# Nanobody design against peptide-methionine (R)-S-oxide reductase

A lysine on a surface loop of peptide-methionine (R)-S-oxide reductase offers a long, greasy stem tipped with a positive charge. It lies between a short helical patch and a group of aromatic side chains, in the site that the starting nanobody covers. Every structure and binding outcome here comes from computation, not measurement.

Target sequence: MKKSQFLLLFVSILSLAACAQESKQQENNYRFQKSEAEWKEQLSPLEYEVMRNEGTEKAFSGKYVNWNKEGVFICKACQNPLFDSETKFKSGTGWPSFYDVFNKGNVLLKEDQKYGWNRIEVECANCGSHLGHVFDDGPAPTGKRYCINSVALDFEEKK

Starting nanobody: EVQLVESGGGLVQPGGSLRLSCTTSTSLFSIISVGWYRQAPGKQRELVASIINGRYTNYADSMKGRFTISRDNARNTVFLEMNNLTTEDTAVYYCNADVPQRNTGYQAYWGQGTQVTVSS

The two are predicted to dock like this:
Amino acid sequence: MKKSQFLLLFVSILSLAACAQESKQQENNYRFQKSEAEWKEQLSPLEYEVMRNEGTEKAFSGKYVNWNKEGVFICKACQNPLFDSETKFKSGTGWPSFYDVFNKGNVLLKEDQKYGWNRIEVECANCGSHLGHVFDDGPAPTGKRYCINSVALDFEEKK
Amino acid sequence: EVQLVESGGGLVQPGGSLRLSCTTSTSLFSIISVGWYRQAPGKQRELVASIINGRYTNYADSMKGRFTISRDNARNTVFLEMNNLTTEDTAVYYCNADVPQRNTGYQAYWGQGTQVTVSS
Repeated sequence: MKKSQFLLLFVSILSLAACAQESKQQENNYRFQKSEAEWKEQLSPLEYEVMRNEGTEKAFSGKYVNWNKEGVFICKACQNPLFDSETKFKSGTGWPSFYDVFNKGNVLLKEDQKYGWNRIEVECANCGSHLGHVFDDGPAPTGKRYCINSVALDFEEKK
Repeated sequence: EVQLVESGGGLVQPGGSLRLSCTTSTSLFSIISVGWYRQAPGKQRELVASIINGRYTNYADSMKGRFTISRDNARNTVFLEMNNLTTEDTAVYYCNADVPQRNTGYQAYWGQGTQVTVSS
């Protein structure tokens, strides 16, 4: 009977909704939200792989590795300001590096144990997109190195 | 330390094909990404193709359809199959691996390169 099959699907949908509600509740800490299908339409395949699937672009492949213009690096996905160019430095790693964030509330720091190590992931606080990692081998004044994927960034040049 | 050894370069006529190989001294499962770069005389090194996150293949726009990157995990080997070569493909081709590091992020390792020369 179609109604009985619909009822079973409805119960399954409620179970999925509970799991999706839990995931949405974790993601609802973000001010800027889209479905993953909507993100796939907005972002290029590489941007999606890095920003939504926690990928890392190849070393030395990114637009901003040797970028030296003055301005603000913003989130590619939601335009949240992330890093001031004044904090950018040459790390020799093949990825853009910053010793401080634009505002502390604009990023989220999360533990990442992907390789069995305690590394610290950096996310955009506004949309939850993966940006990169932060390490303690950076220069003064902070001693921090925010190692960020170029494809996760856009740039607003200072006048 | 990770070592990368390229092979398969050589002289080829325009329209021809070559297959480059890169053998790594560590498991391909222990690296985040592998790829091929090239550097023509007087030009900057440029990305040709890569496999990132162990699965996502990425190609420079000018290489799409002509070049194919692949890997053999059992042999710790990455391949670049190059078809329909032109004189503009003449360069030294470098294998590269980005390897996770515990406290410092990722370390890029480079091979010594293999020469590809396309001439009639």

Residues are numbered sequentially along each chain, not by an antibody scheme. Each mutant is made from the working design, the best so far, and compared with it.

## 1. What does V34N do in CDR1?

The V34N mutant scores below the working design and is set aside. The binder's Val34 only grazes the target's Lys58, as does asparagine. The contacts do not explain the result; valine may be supporting the nanobody's own fold.

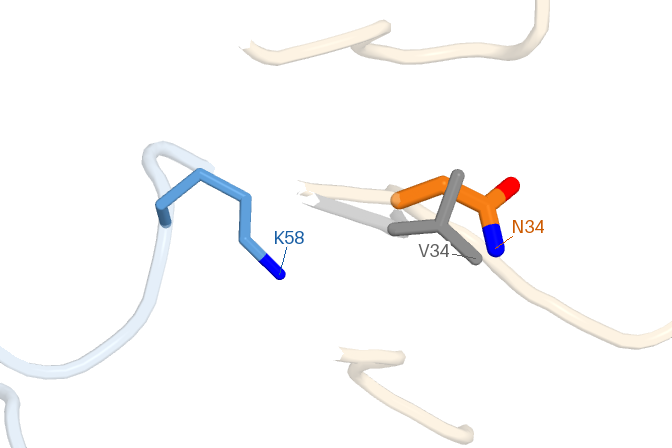
V34N near the target's Lys58, with the old side chain gray, the new one orange and target residues blue. In every panel, a dashed line is a polar contact in that particular model; the text follows the consensus of the predictions, so the two can differ.

## 2. How does G105S affect CDR3?

G105S is predicted to bind worse, so glycine stays. The binder's Gly105 lightly brushes the target's Arg119, Phe135 and Arg145, whereas serine packs against Phe135 and Cys147. Next door, the binder's Thr104 trades its backbone hydrogen bond to Arg145 for a side-chain one. The added bulk may shift the loop.

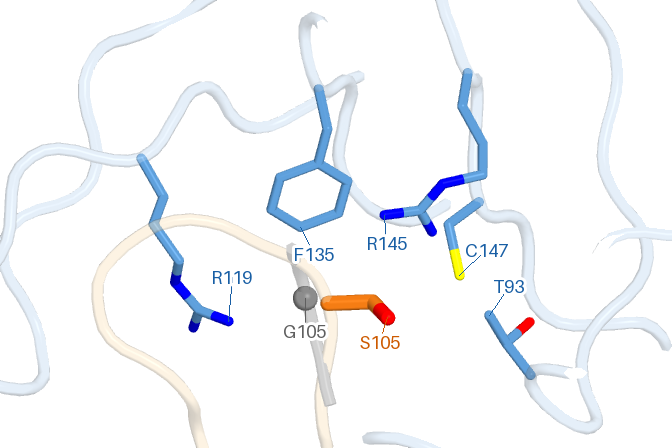
G105S with the target's Thr93, Arg119, Phe135, Arg145 and Cys147.

## 3. What follows from S33E in CDR1?

This mutant is far inferior by the score and is dropped. The binder's Ser33 sits at the edge of contact with the target's Lys58. An acid beside a lysine looks attractive, yet glutamate yields no reliable model of the complex, so any structural explanation is a guess.

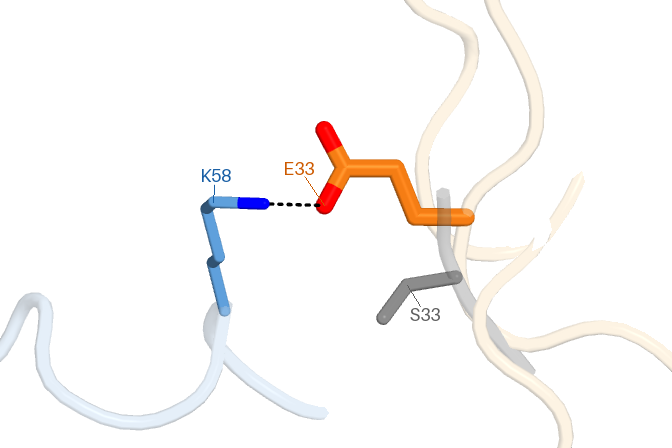
S33E beside the target's Lys58.

## 4. What happens with N96Y at the base of CDR3?

N96Y scores far below the working design, which keeps asparagine. The binder's Asn96 hydrogen-bonds to the target's Lys58, while the mutant cannot be placed on the target with confidence. A tyrosine ring probably crowds a space suited to a small polar group.

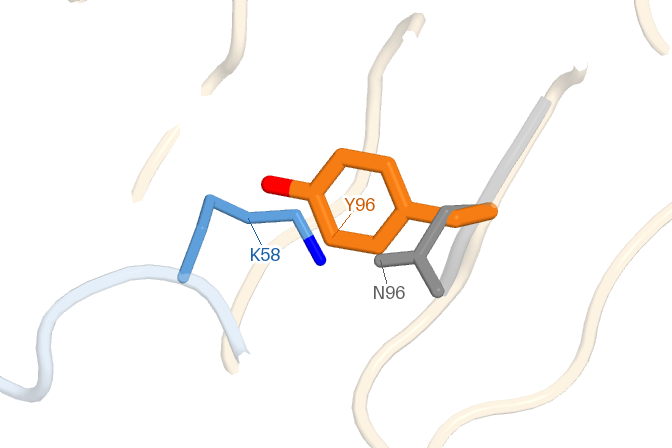
N96Y laid onto the earlier design's pose, with the target's Lys58.

## 5. How does D98M fare in CDR3?

Predicted binding is much worse with D98M, and the change is discarded. The binder's Asp98 forms a salt bridge with the target's Lys58, hydrogen-bonds to the Ala59 backbone and packs against Ala59 and Trp95. The mutant has no dependable pose, plausibly because methionine can replace neither polar interaction.

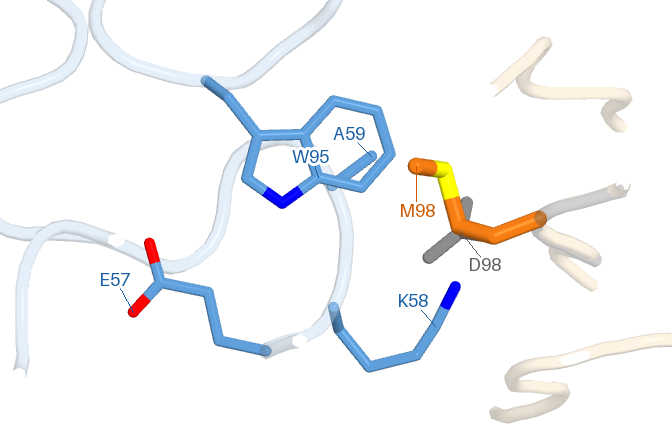
D98M laid onto the earlier design's pose, with the target's Glu57, Lys58, Ala59 and Trp95.

## 6. What does G105D bring to CDR3?

The G105D mutant is inferior by the score, and glycine is retained. Aspartate turns glycine's slight contact with the target's Arg145 into a salt bridge, but the binder's Ile52 stops packing on the target's Lys58. As with serine, a local gain comes with a disturbance elsewhere, suggesting that the loop sits best without a side chain here.

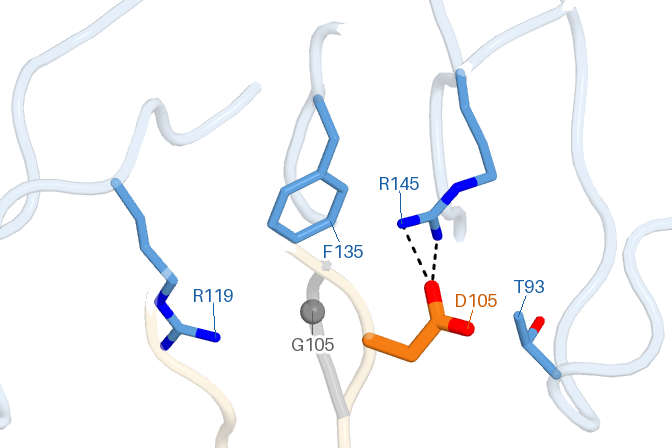
G105D with the target's Thr93, Arg119, Phe135 and Arg145.

## 7. What is the effect of Y106G in CDR3?

Y106G is predicted to bind better and becomes the working design. The binder's Tyr106 hydrogen-bonds to the target's Thr56 and packs on Thr56 and Trp95; glycine merely skims Trp95.

Elsewhere, the binder's Ile32 gains packing on the target's Thr56 and Tyr115. The binder's Asn53 now packs on the target's Glu49, though its Arg55 loses a salt bridge to that residue. Removing the ring may let the other loops settle against the site.

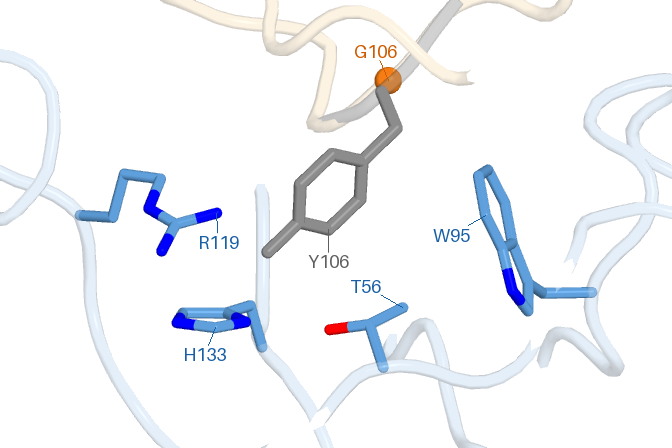
Y106G with the target's Thr56, Trp95, Arg119 and His133.

## 8. How does Y56F play out in CDR2?

Added to Y106G, Y56F is superior by the score and is carried forward. Both rings at binder position 56 pack against the target's helical Pro45, Leu46 and Glu49. Only tyrosine's hydrogen bond to the Leu46 backbone disappears. On this largely greasy patch, that bond may not repay the cost of stripping water from the hydroxyl.

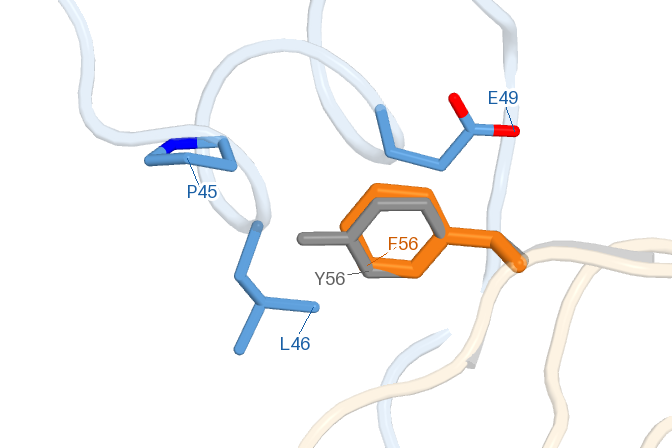
Y56F with the target's Pro45, Leu46 and Glu49.

## 9. What comes of I52V in CDR2?

The I52V mutant scores far below the working design and is not kept. The binder's Ile52 packs on the target's Lys58, but valine, one carbon smaller, makes only glancing contact with Leu46, Glu49, Gly55 and Thr56. The binder's Ser33 also loses the hydrogen bond it makes to Lys58 in the working design.

New binder contacts appear, from Asn53 to Lys114, Arg55 to Glu49 and Asn96 to Lys58, but apparently cannot make up for the lost fit.

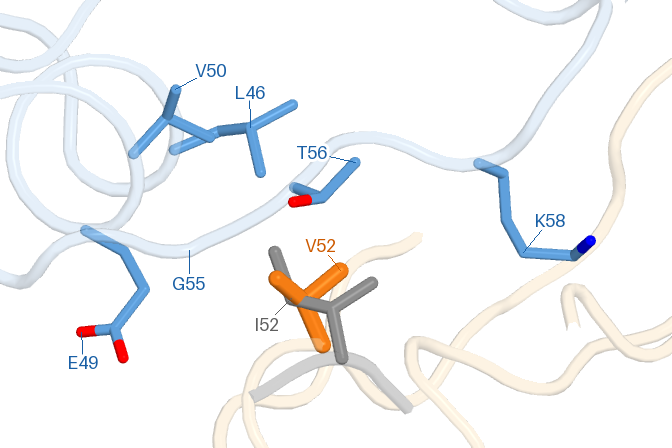
I52V with the target's Leu46, Glu49, Val50, Gly55, Thr56 and Lys58.

## 10. What does T104N do in CDR3?

T104N is predicted to bind worse, so threonine remains. The binder's Thr104 hydrogen-bonds to the target's Arg145 through its backbone, whereas asparagine uses its side chain. The binder's Asn53 also gains a hydrogen bond to the target's Lys114. The G105S mutant makes a similar trade at Arg145, hinting that the backbone bond is the more useful one.

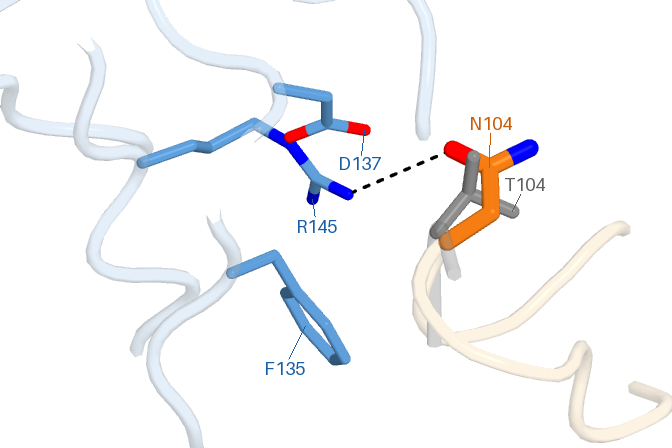
T104N with the target's Phe135, Asp137 and Arg145.

## 11. How does V34Q affect CDR1?

By the score, V34Q is far inferior, and valine stays. Both side chains have only marginal contact with the target's Lys58, so the interface offers no explanation. With two polar amides now disfavored, binder position 34 may need a hydrophobic residue for internal packing.

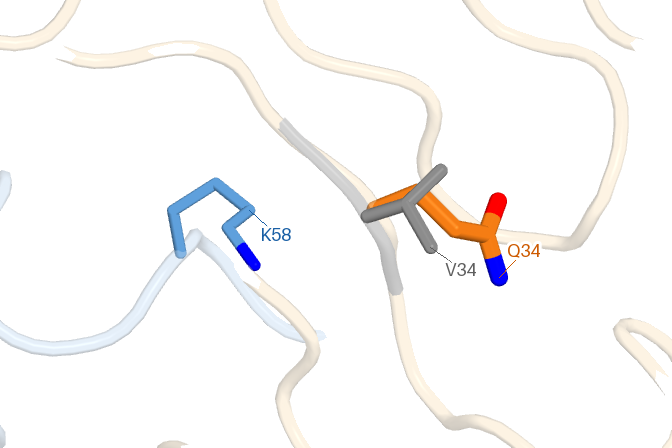
V34Q near the target's Lys58.

## 12. What happens with F56L in CDR2?

This mutant is predicted to bind much worse and is set aside. Leucine packs on the same target residues as phenylalanine: Pro45, Leu46 and Glu49. However, the binder's Asn58 loses its packing on the target's Leu46, and its Ala108 comes away from Phe60, although its Arg55 regains the Glu49 salt bridge. A broad, flat ring probably seats the nanobody better than a branched chain.

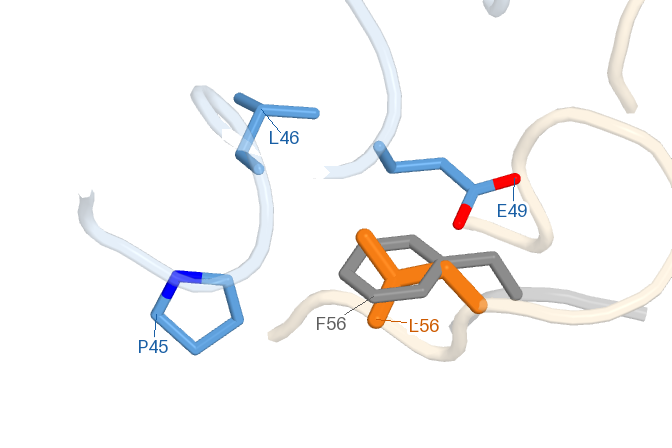
F56L with the target's Pro45, Leu46 and Glu49.

## 13. How does I52M fare in CDR2?

I52M scores below the working design, leaving isoleucine in place. Methionine packs on the target's Leu46 instead of Lys58. The binder's Ile32 loses its packing on Thr56 and Tyr115, and its Asn53 no longer packs on Glu49. The binder's Arg55 does gain a salt bridge to Glu49, and its Gly105 a backbone hydrogen bond to Arg119.

Neither valine nor methionine packs on the lysine, so isoleucine's particular shape seems to matter.

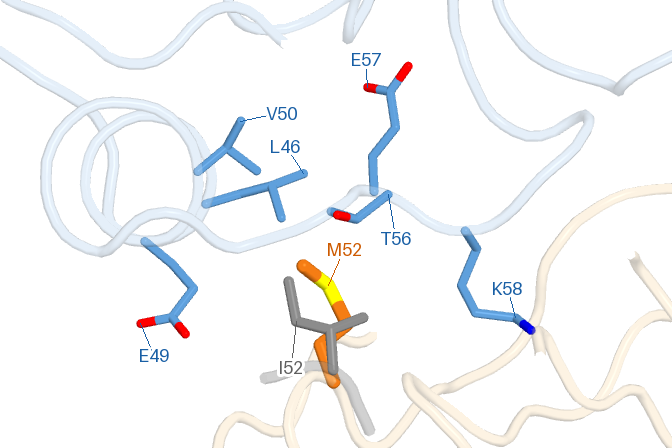
I52M with the target's Leu46, Glu49, Val50, Thr56, Glu57 and Lys58.

## 14. What follows from N96W in CDR3?

N96W falls far below the working design in score and is dropped. Tryptophan removes the binder amide that hydrogen-bonds to the target's Lys58, and no trustworthy complex emerges. Together with tyrosine, this suggests little room for a ring here.

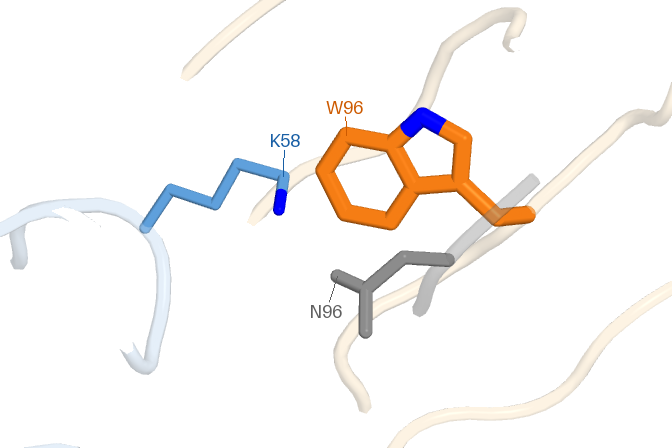
N96W beside the target's Lys58.

## 15. What is the effect of S33D in CDR1?

The S33D mutant scores above the working design, and the change joins Y106G and Y56F. Binder position 33 now hydrogen-bonds to the target's Lys58 through its backbone instead of the serine side chain. The binder's Gly105 gains a backbone hydrogen bond to Arg119, while its Ile32 loses packing on Thr56 and its Asn53 on Glu49 and Gly55.

Aspartate forms no salt bridge in the model, though a nearby negative charge may still suit the lysine. Glutamate fares far worse on the starting design, so side-chain length may matter as well.

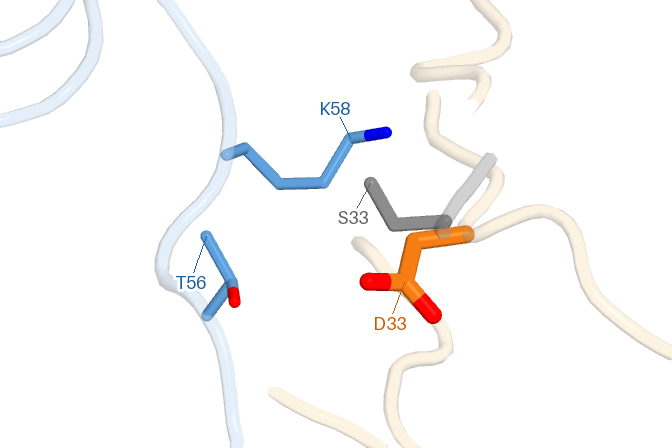
S33D with the target's Thr56 and Lys58.

## 16. What does T104R bring to CDR3?

T104R scores about level with the working design, which stays as it is. Arginine keeps the backbone hydrogen bond to the target's Arg145, though the binder's Pro100 loses packing on Trp117 and its Gly105 loses the bond to Arg119. Set beside T104N, this suggests that the side chain can vary provided the backbone bond survives.

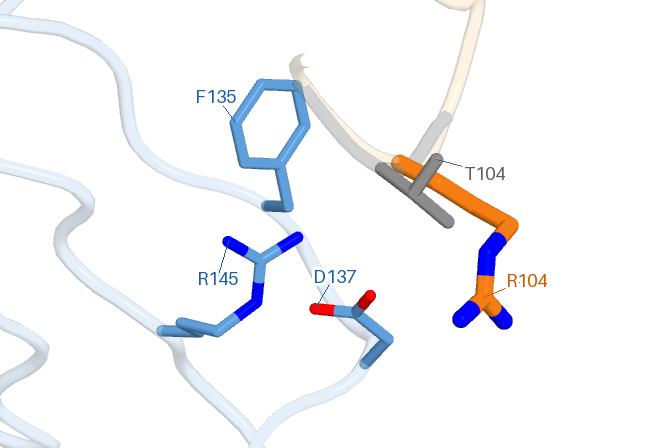
T104R with the target's Phe135, Asp137 and Arg145.

## The resulting design

The best design carries S33D+Y56F+Y106G. It is predicted to bind far better than the starting nanobody, and its interface is modelled with confidence.

Final sequence: EVQLVESGGGLVQPGGSLRLSCTTSTSLFSIIDVGWYRQAPGKQRELVASIINGRFTNYADSMKGRFTISRDNARNTVFLEMNNLTTEDTAVYYCNADVPQRNTGGQAYWGQGTQVTVSS

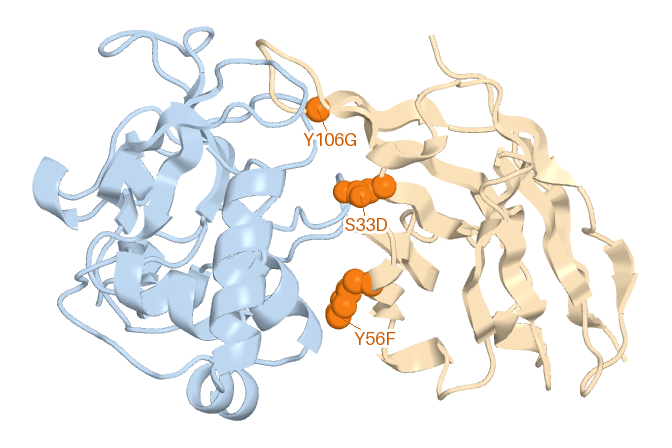
The whole final complex, with the target pale blue, the binder pale orange and side chains that differ from the start as orange spheres.

## What this target wants from a binder

Above all, the predictions favor a close-fitting pocket around the target's Lys58. The binder supplies an acid at Asp98, a small amide at Asn96 and a backbone hydrogen bond from Asp33. Its Ile52 packs against the lysine, as do Tyr37, Leu47 and Ser50, which are never varied.

On the target's Pro45, Leu46 and Glu49, the predictions favor a plain aromatic ring at binder position 56. In CDR3, they favor glycines at 105 and 106, with backbone hydrogen bonds from 104 and 105 to the target's Arg145 and Arg119. The binder's Ile31, Pro100 and Arg102, also untested, cover the target's Tyr115 and Trp117.

The binder changes to avoid are rings at 96, methionine at 98, glutamate at 33, polar amides at 34, valine or methionine at 52, leucine at 56, asparagine at 104, and serine or aspartate at 105. Extra salt bridges appear in several lower-scoring mutants, so judge a new contact by what happens across the whole interface.